# Design review: an antibody Fv against an addiction module antidote protein

The target was an addiction module antidote protein from Anaerobiospirillum thomasii, possibly a single domain of it. The binding site combined a loop near its N-terminus with neighbouring helices.

Target sequence: MPWPTRPSIDFINIDEDCICLLNDALKTKDLKYVLTTLCVLARYKGMSKIAKESNTNRAHLYKILSENGNPSAKKLMQIMDVLGIELSATLKKHNNLKAI

Starting Fv: VH: DVQLQESGPSLVKPSQTLSLTCSVTGDSISSNQNSWIRKFPGNRLEYMGFVNYKGKTRYNPSLKSRISITRDTSKNQYYLDLNSVTTEDTATYYCANEGFAYWGQGTLVTVSA VL: DIVLTQSPATLSVTPGNSVSLSCRASQSIYQFLHWYQQKSHESPRLLIKYVKRLLSGIPSRFSGSGSGTDFTLSINSVETEDFGMYFCQQLFTSQPTFGGGTKLEIK

Folding the sequences together gives this model.
């Protein structure tokens, strides 16, 4: 039996866990983790609604948020904006400016 | 405080139906995902399934033909029925809420002739 | 089914020492892993959600790490109350599964 290409939403408490999950996914620097988490968010909020607001359709949104998706940075930012997510940046703790 | 409490028989004969009740206080089952989990001798845990706030159910495929999870929101209770039991269904049965933060104390059900 | 393999099956430790418990998934479950403690005659107690998020009231000597297929529960300076069974659980699929457990016992 093939594994699903997207995570289940049955066991996630989205209100408490979602942003922490996304922040942890971003720290992995692995796009698959980021897309998997964004797919959970988009499904919870309504995939058709999110697709319409990000100028795409439901089927395409599922495709680009799959573990094999590769959305452009522009599309990713648009999806995050539609989801109500604001990104910010911090320096790593051991960032030595002399080495830059 | 949220509390869950399992109740039902501790001994069931093979081929009969195992029936358990989870009584919930301190929270509403109408706003929750209401799960059953069991622990076999030898410490193996198995997720059995849920009934959620809309009455939707989802069952472990290995139990699908034998399991039913139902609820009575007026009593704030939900139920497990497991048909055609064998000695391999001997386990401690737990109910748990969404997120698995709250569990009942568990009830040992022995299936024996 | 996603199989979670916990190792070692039993871990003997003197109180005050630190330990690490391993959970390996048969395929990537990303961050969708929880850790539970279960003492004799008690129900499972959720310790950690999503690899590293401690529940309120769980001592800070517990921590979790890992991603993908390899996960670790660490207990810094084990206390006598920590002895018991530890289970990992994946929630990546619609069919959650548990690991076989690690028994933490006094050396």
């Amino acid at each position: 039996m093939p594994w699903p290409t997207r995570p289940s939403i049955d066991f996630i408490n989205i209100d408490e866990d979602c942003i922490c999950l996304l922040n942890d996914a971003l720290k992995t620097k692995d796009l698959k983790y980021v897309l998997t988490t964004l797919c959970v968010l988009a499904r919870y909020k309504g995939m058709s609604k999110i697709a319409k607001e990000s100028n795409t359709n439901r089927a395409h949104l599922y495709k680009i948020l799959s573990e094999n998706g590769n959305p452009s940075a522009k599309k990713l930012m648009q999806i995050m904006d539609v989801l109500g997510i604001e990104l910010s940046a911090t320096l790593k703790k051991h960032n030595n400016l002399k080495a830059i | 405080d949220v509390q869950l409490q399992e109740s039902g028989p501790s001994l069931v004969k093979p081929s009969q139906t195992l029936s358990l009740t989870c009584s919930v206080t301190g929270d509403s089952i109408s706003s929750n995902q209401n799960s059953w989990i069991r622990k076999f001798p030898g410490n193996r845990l198995e997720y059995m399934g849920f009934v959620n706030y809309k009455g939707k159910t989802r069952y472990n495929p290995s139990l699908k033909s034998r399991i039913s999870i139902t609820r009575d929101t007026s009593k704030n209770q939900y139920y497990l029925d497991l048909n055609s039991v064998t000695t391999e269904d001997t386990a401690t049965y737990y109910c748990a809420n969404e997120g698995f933060a709250y569990w009942g104390q568990g009830t040992l059900v022995t299936v024996s002739a | 089914d996603i199989v979670l393999t916990q190792s070692p099956a039993t871990l003997s430790v003197t109180p005050g020492n630190s330990v690490s418990l391993s959970c390996r998934a048969s395929q990537s479950i990303y961050q969708f892993l929880h850790w539970y403690q279960q003492k004799s005659h008690e129900s499972p107690r959720l310790l950690i959600k999503y690899v590293k998020r401690l529940l309120s009231g769980i001592p800070s000597r517990f921590s979790g790490s890992g991603s993908g297929t390899d996960f670790t529960l660490s207990i810094n300076s084990v206390e006598t109350e920590d002895f018991g069974m530890y289970f990992c659980q994946q929630l990546f699929t619609s069919q959650p599964t548990f690991g076989g457990g690690t028994k933490l016992e006094i050396k």

Residues are numbered sequentially along each chain, without an antibody numbering scheme. All structures and outcomes here were computed predictions; none was measured.

In the starting model, both antibody chains surrounded F11 in the target loop, and the heavy chain made polar contacts with target D10. The light chain also covered the helical surface, including target D17, L21, D24 and Y33. A script chose the substitutions, and each mutant was compared with the parent sequence, meaning the best design up to that point.

## 1. Light-chain Y30Q/F32Y/F92M

Next to the parent sequence, the light-chain Y30Q/F32Y/F92M mutant was predicted to bind about equally well. Q30 kept contact with target Y33 and a hydrogen bond to E67, gave up K32, and hydrogen-bonded to T36. Light-chain Y32 still lay against target P7 and I12, while M92 retained the P7 contact and the backbone hydrogen bond with target S8. Losses elsewhere, including the salt bridge from light-chain K52 to target D24, may have offset any gains. The parent was kept.

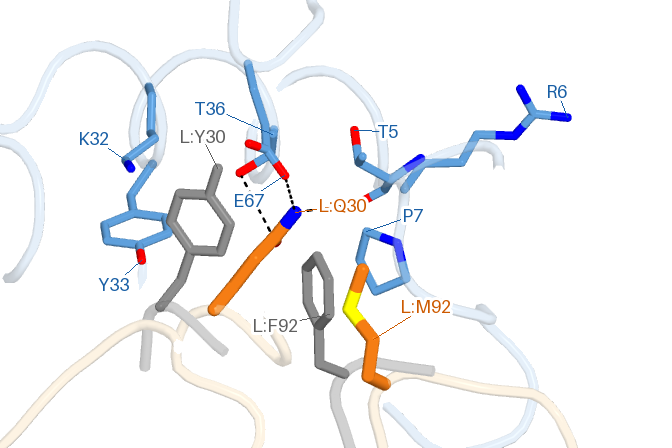
Light-chain Y30Q/F92M near target P7, Y33, T36 and E67, with old side chains in gray, new ones in orange and target residues in blue. Only one of the repeated predictions is pictured each time, with dashes for its possible hydrogen bonds; the text follows the consensus of the predictions, so the two can differ.

## 2. Light-chain Q27F/Y30V/P96M

As for light-chain Q27F/Y30V/P96M, predicted binding ended up far worse. In the parent, Q27 had touched target W3, Y30 had met target K32, Y33 and E67, and P96 had rested against target F11. The mutant could not be placed reliably on the target, so its contacts were unknown and no single substitution could be blamed.

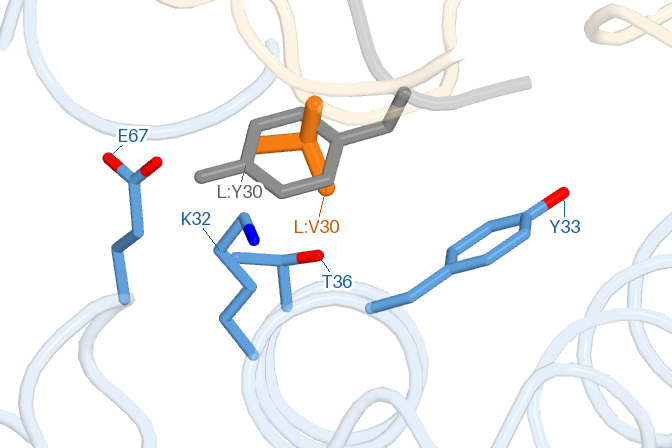
Light-chain Y30V beside target K32, Y33, T36 and E67.

## 3. Heavy-chain E98Y and light-chain Y50G/S94R

Carrying heavy-chain E98Y and light-chain Y50G/S94R, the Fv had a weaker predicted interaction than the parent sequence. E98 and S94 had only grazed the target loop, whereas Y50 had hydrogen-bonded to target D17 and lain against L21. Removing that tyrosine side chain was a plausible cause, but the modelled complex was too uncertain to show it.

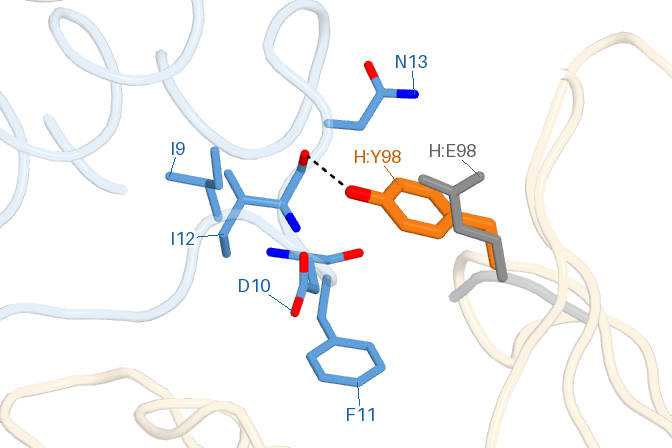
Heavy-chain E98Y beside the target loop from I9 to N13.

## 4. Heavy-chain F100V and light-chain K49G/Y50L

Compared with the parent sequence, the mutant with heavy-chain F100V and light-chain K49G/Y50L was predicted to bind far worse. F100 had contacted target F11, K49 had formed salt bridges with target E16 and D17, and Y50 had also engaged D17. No dependable binding geometry emerged. The substitutions removed aromatic surface, a complementary charge and a hydrogen-bond donor at once, and any of these could have mattered.

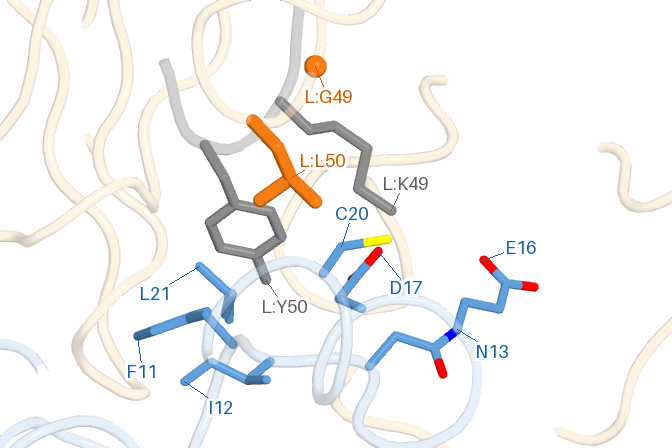
Light-chain K49G/Y50L, overlaid on the parent's pose, near target E16, D17 and L21.

## 5. Light-chain L91K

With light-chain L91K, the Fv was expected to bind about as well as before. Lysine touched target F11 as leucine had, probably through the hydrocarbon portion of its side chain. Heavy-chain Q33 gained contact with F11, while light-chain Q27 lost target W3. The substitution was not carried forward.

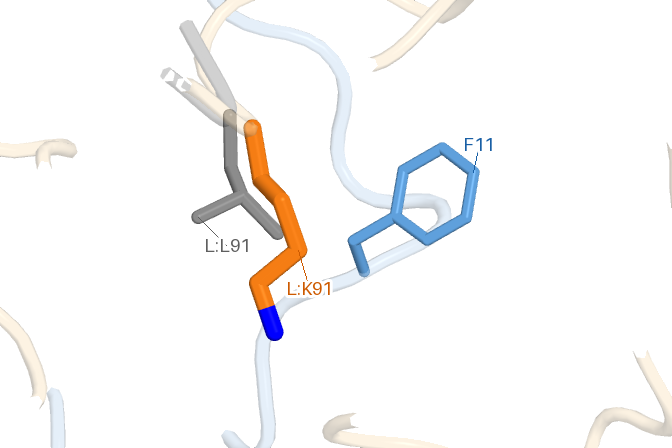
Light-chain L91K next to target F11.

## 6. Light-chain F92D

Light-chain F92D gave a modelled interaction weaker than that of the parent sequence. The phenylalanine had rested on target P7 while its backbone hydrogen-bonded with target S8. The mutant's placement was uncertain, but a short, charged side chain would be a poor partner for the nonpolar proline ring.

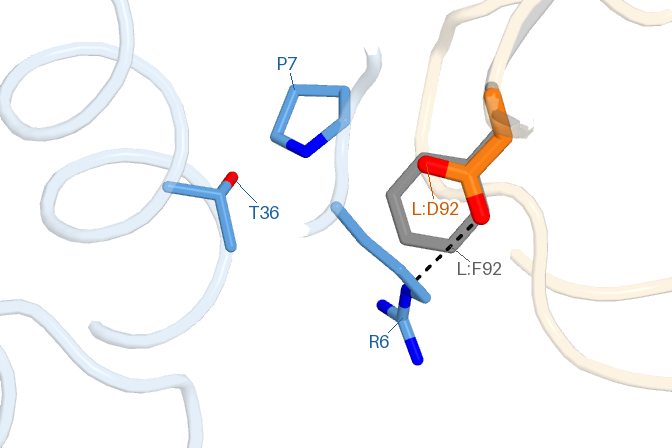
Light-chain F92D near target R6, P7 and T36.

## 7. Light-chain Y30L

Next to the parent sequence, the light-chain Y30L mutant was predicted to bind about equally well. Leucine kept the contacts with target K32 and Y33 and added T36, but could not hydrogen-bond to E67. The hydrogen bond from light-chain Q31 to the target L21 backbone also disappeared, as did the salt bridge from light-chain K52 to target D24. Nonpolar contact appeared sufficient at position 30, although it brought no advantage, and the parent stayed.

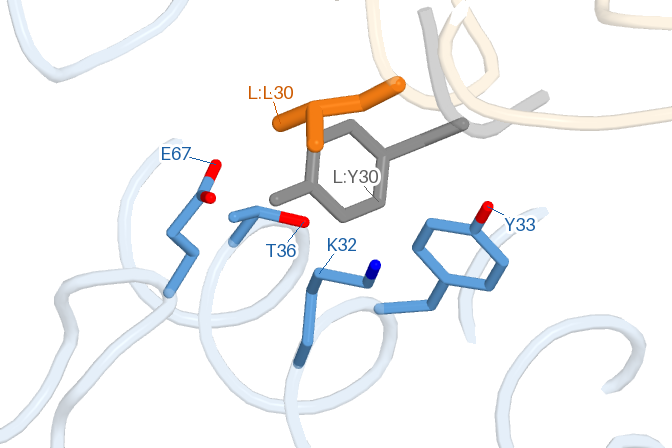
Light-chain Y30L among target K32, Y33, T36 and E67.

## 8. Light-chain Y30N/Y50N/F92N

As for light-chain Y30N/Y50N/F92N, computed binding ended up far worse. The original rings had covered separate target patches: K32 and Y33, D17 and L21, and P7, respectively. Small, polar asparagines probably could not replace that much surface, though no trustworthy complex was available to confirm this.

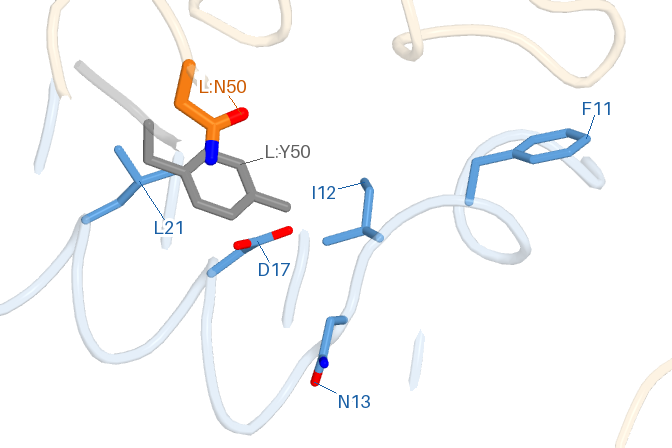
Light-chain Y50N near target I12, D17 and L21.

## 9. Light-chain F92N

Carrying light-chain F92N alone, the Fv had a weaker predicted interaction than the parent sequence. Its position on the target was unresolved. Because neutral asparagine fared much as aspartate had, lost nonpolar contact with target P7 was a likelier explanation than charge. The drop was smaller than in mutant 8, suggesting that the other substitutions there had added to the damage.

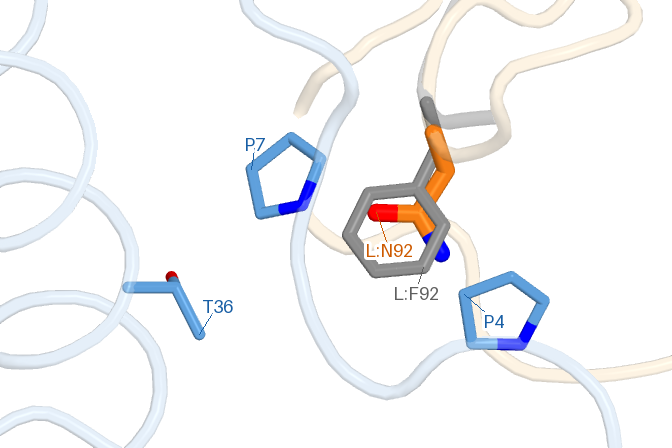
Light-chain F92N near target P4, P7 and T36.

## 10. Light-chain P96R

Relative to the parent sequence, the light-chain P96R mutant was predicted to bind far worse. Proline had lined the pocket for target F11, alongside light-chain L91 and heavy-chain Y47, F50 and F100. The mutant yielded no reliable arrangement. A long, charged arginine may have disrupted this nonpolar pocket, or losing proline may have changed the shape of CDR-L3.

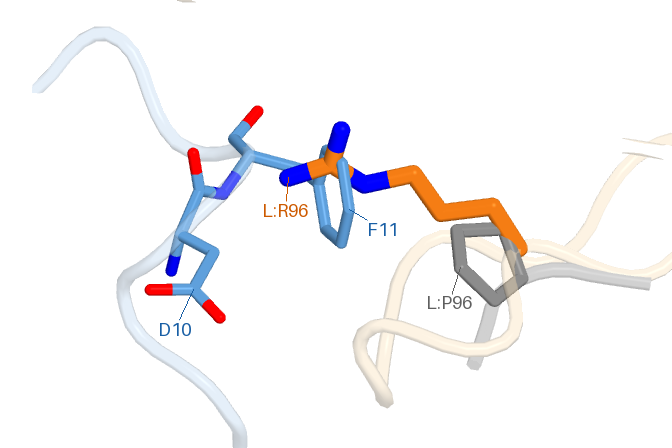
Light-chain P96R, overlaid on the parent's pose, beside target D10 and F11.

## 11. Light-chain Y50Q

With light-chain Y50Q, the Fv ended up with worse predicted binding. Tyrosine had supplied both a hydrogen bond to target D17 and a broad surface against D17 and L21. The new contacts could not be established. Glutamine can also donate hydrogen bonds, so the result suggested that the ring's shape and reach mattered.

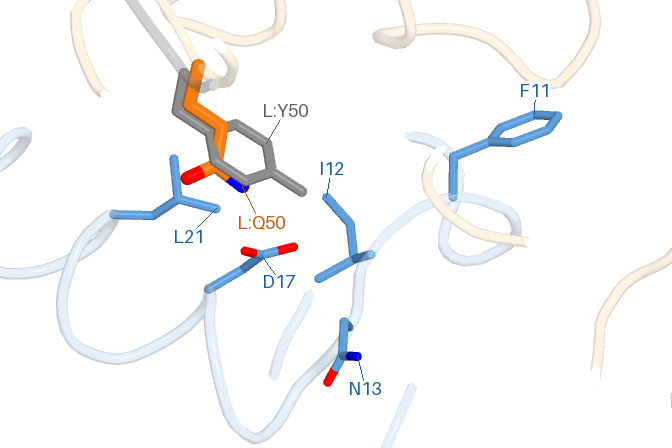
Light-chain Y50Q near target N13, D17 and L21.

## 12. Light-chain Y30N/Y50K/P96G

Light-chain Y30N/Y50K/P96G produced a computed interaction far weaker than that of the parent sequence. The replaced residues had contacted target Y33, D17 and F11, respectively, and the mutant had no well-defined binding mode. Lysine could in principle pair with target D17, but any such benefit failed to make up for the combined changes.

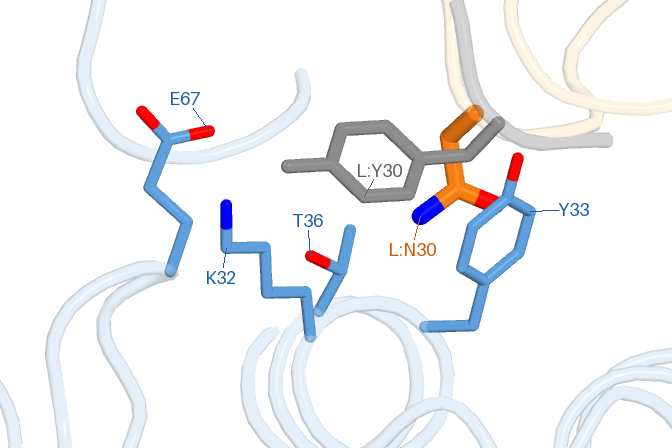
Light-chain Y30N, overlaid on the parent's pose, near target K32, Y33, T36 and E67.

## 13. Light-chain Y30I

Next to the parent sequence, the light-chain Y30I mutant was expected to bind about equally well. Isoleucine lay against target Y33 and T36, giving up K32 and the hydrogen bond to E67. The losses elsewhere matched those seen with leucine, supporting the inference that position 30 did not need an aromatic ring. The parent was retained.

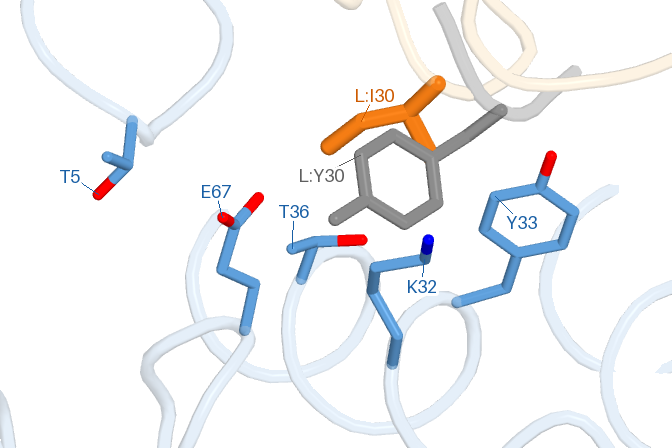
Light-chain Y30I beside target K32, Y33, T36 and E67.

## 14. Heavy-chain G99Y

As for heavy-chain G99Y, predicted binding ended up far better. Glycine had made no persistent target contact, whereas tyrosine reached from CDR-H3 to target F11, I12 and N13. Heavy-chain Q33 also gained contact with F11, while light-chain F32 lost target T36. The large ring probably filled unused space beside the target loop without sacrificing an existing side-chain contact at that position. This mutant became the parent sequence.

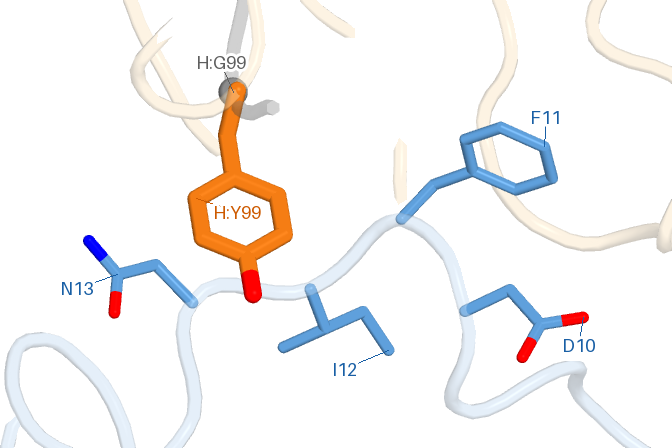
Heavy-chain G99Y beside target D10, F11, I12 and N13.

## 15. Light-chain Y50D/T93S/P96E

Carrying light-chain Y50D/T93S/P96E, the Fv had a far weaker predicted interaction than the new parent sequence. Y50 had engaged target D17 and L21, T93 had touched target T5, and P96 had bordered target F11. The complex could not be modelled with confidence. Repulsion from D17 and burial of a charge beside F11 were both plausible, although uncharged replacements at positions 50 and 96 had also appeared in poorer mutants.

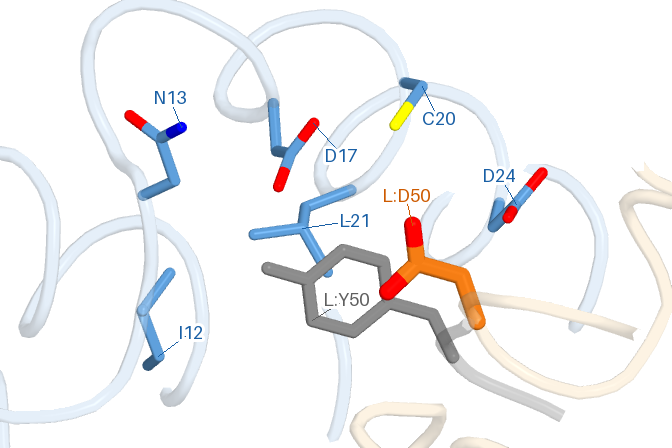
Light-chain Y50D, overlaid on the parent's pose, near target D17, C20, L21 and D24.

## 16. Heavy-chain E98N and light-chain Y30L/F92Y

Compared with the parent sequence, the mutant with heavy-chain E98N and light-chain Y30L/F92Y was predicted to bind better. Y92 preserved the contact with target P7 and the backbone bond with S8, exchanged T5 for R6, and hydrogen-bonded to E67. It thus took over the polar partner that light-chain position 30 gave up, while L30 lay against target K32, Y33 and T36. Heavy-chain N98, like the glutamate before it, only brushed target N13.

Light-chain Q27 and T93 also gained contacts with target R6, and light-chain Q31 gained target Y33 but lost a hydrogen bond to T37. The added hydroxyl of Y92 was a plausible contributor, but no mutant isolated it. All three substitutions were carried into the parent sequence.

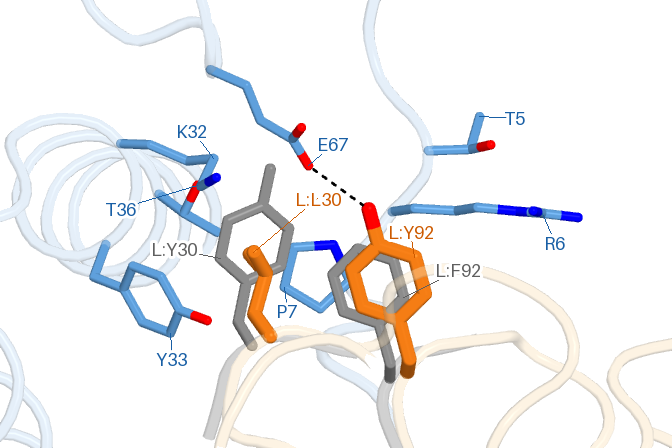
Light-chain Y30L/F92Y among target R6, P7, K32, Y33, T36 and E67.

## 17. Heavy-chain F100I and light-chain Q31F/F32V

With heavy-chain F100I and light-chain Q31F/F32V, modelled binding ended up far worse. I100 no longer held target F11, and V32 kept target P7 but lost I12. Light-chain F31 merely touched the same target residues as glutamine, L21 and Y33. Other contacts also lapsed, including the hydrogen bond from light-chain Q27 to target R6. Replacing both phenylalanines with smaller side chains probably loosened the fit around the target loop, though their separate effects were unknown. The parent was kept.

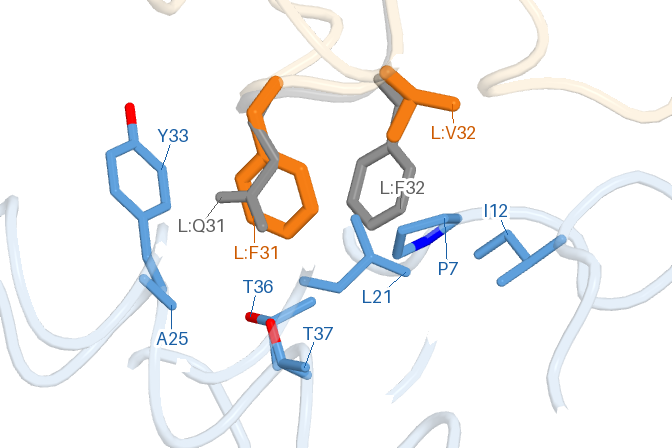
Light-chain Q31F/F32V near target P7, I12, L21 and Y33.

## The resulting design

The best design was mutant 16, which carried heavy-chain E98N/G99Y and light-chain Y30L/F92Y relative to the start. It was predicted to bind far better than the starting Fv, with a confidently modelled interface.

Final Fv: VH: DVQLQESGPSLVKPSQTLSLTCSVTGDSISSNQNSWIRKFPGNRLEYMGFVNYKGKTRYNPSLKSRISITRDTSKNQYYLDLNSVTTEDTATYYCANNYFAYWGQGTLVTVSA VL: DIVLTQSPATLSVTPGNSVSLSCRASQSILQFLHWYQQKSHESPRLLIKYVKRLLSGIPSRFSGSGSGTDFTLSINSVETEDFGMYFCQQLYTSQPTFGGGTKLEIK

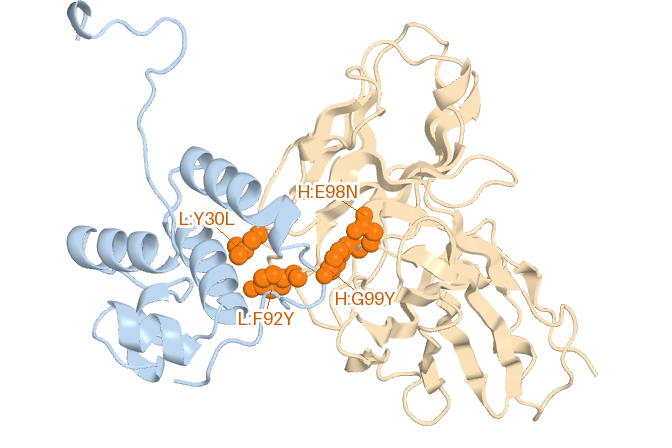
The final complex, with the target in pale blue, the Fv in pale orange and side chains that differ from the start as orange spheres.

## What this target wants from a binder

The predictions favored a close, largely aromatic enclosure for target F11 and its neighbours. Heavy-chain Y47, F50 and F100 and light-chain L91 and P96 lined that pocket, and extending it with heavy-chain Y99 gave the only gain traceable to one substitution. Heavy-chain Q33, K56 and R58 supplied polar partners for adjacent target D10.

On the helical surface, the models favored tyrosine at light-chain position 50, where it combined a hydrogen bond to target D17 with nonpolar contact to L21. Light-chain K49, K52 and R53 complemented acidic target D17 and D24, though none was tested alone. Light-chain position 92 suited a sizeable, mostly nonpolar side chain against target P7, with tyrosine also reaching E67. There was more latitude at light-chain position 30, which accepted leucine or isoleucine, and at 91, which accepted lysine.

The predictions argued against small polar residues at light-chain position 92 and against replacing light-chain Y50 or P96. Every mutant lacking either fared worse, although only Y50Q and P96R were tested singly. Shrinking heavy-chain F100 or light-chain F32 also looked unfavorable, on evidence from combined substitutions alone.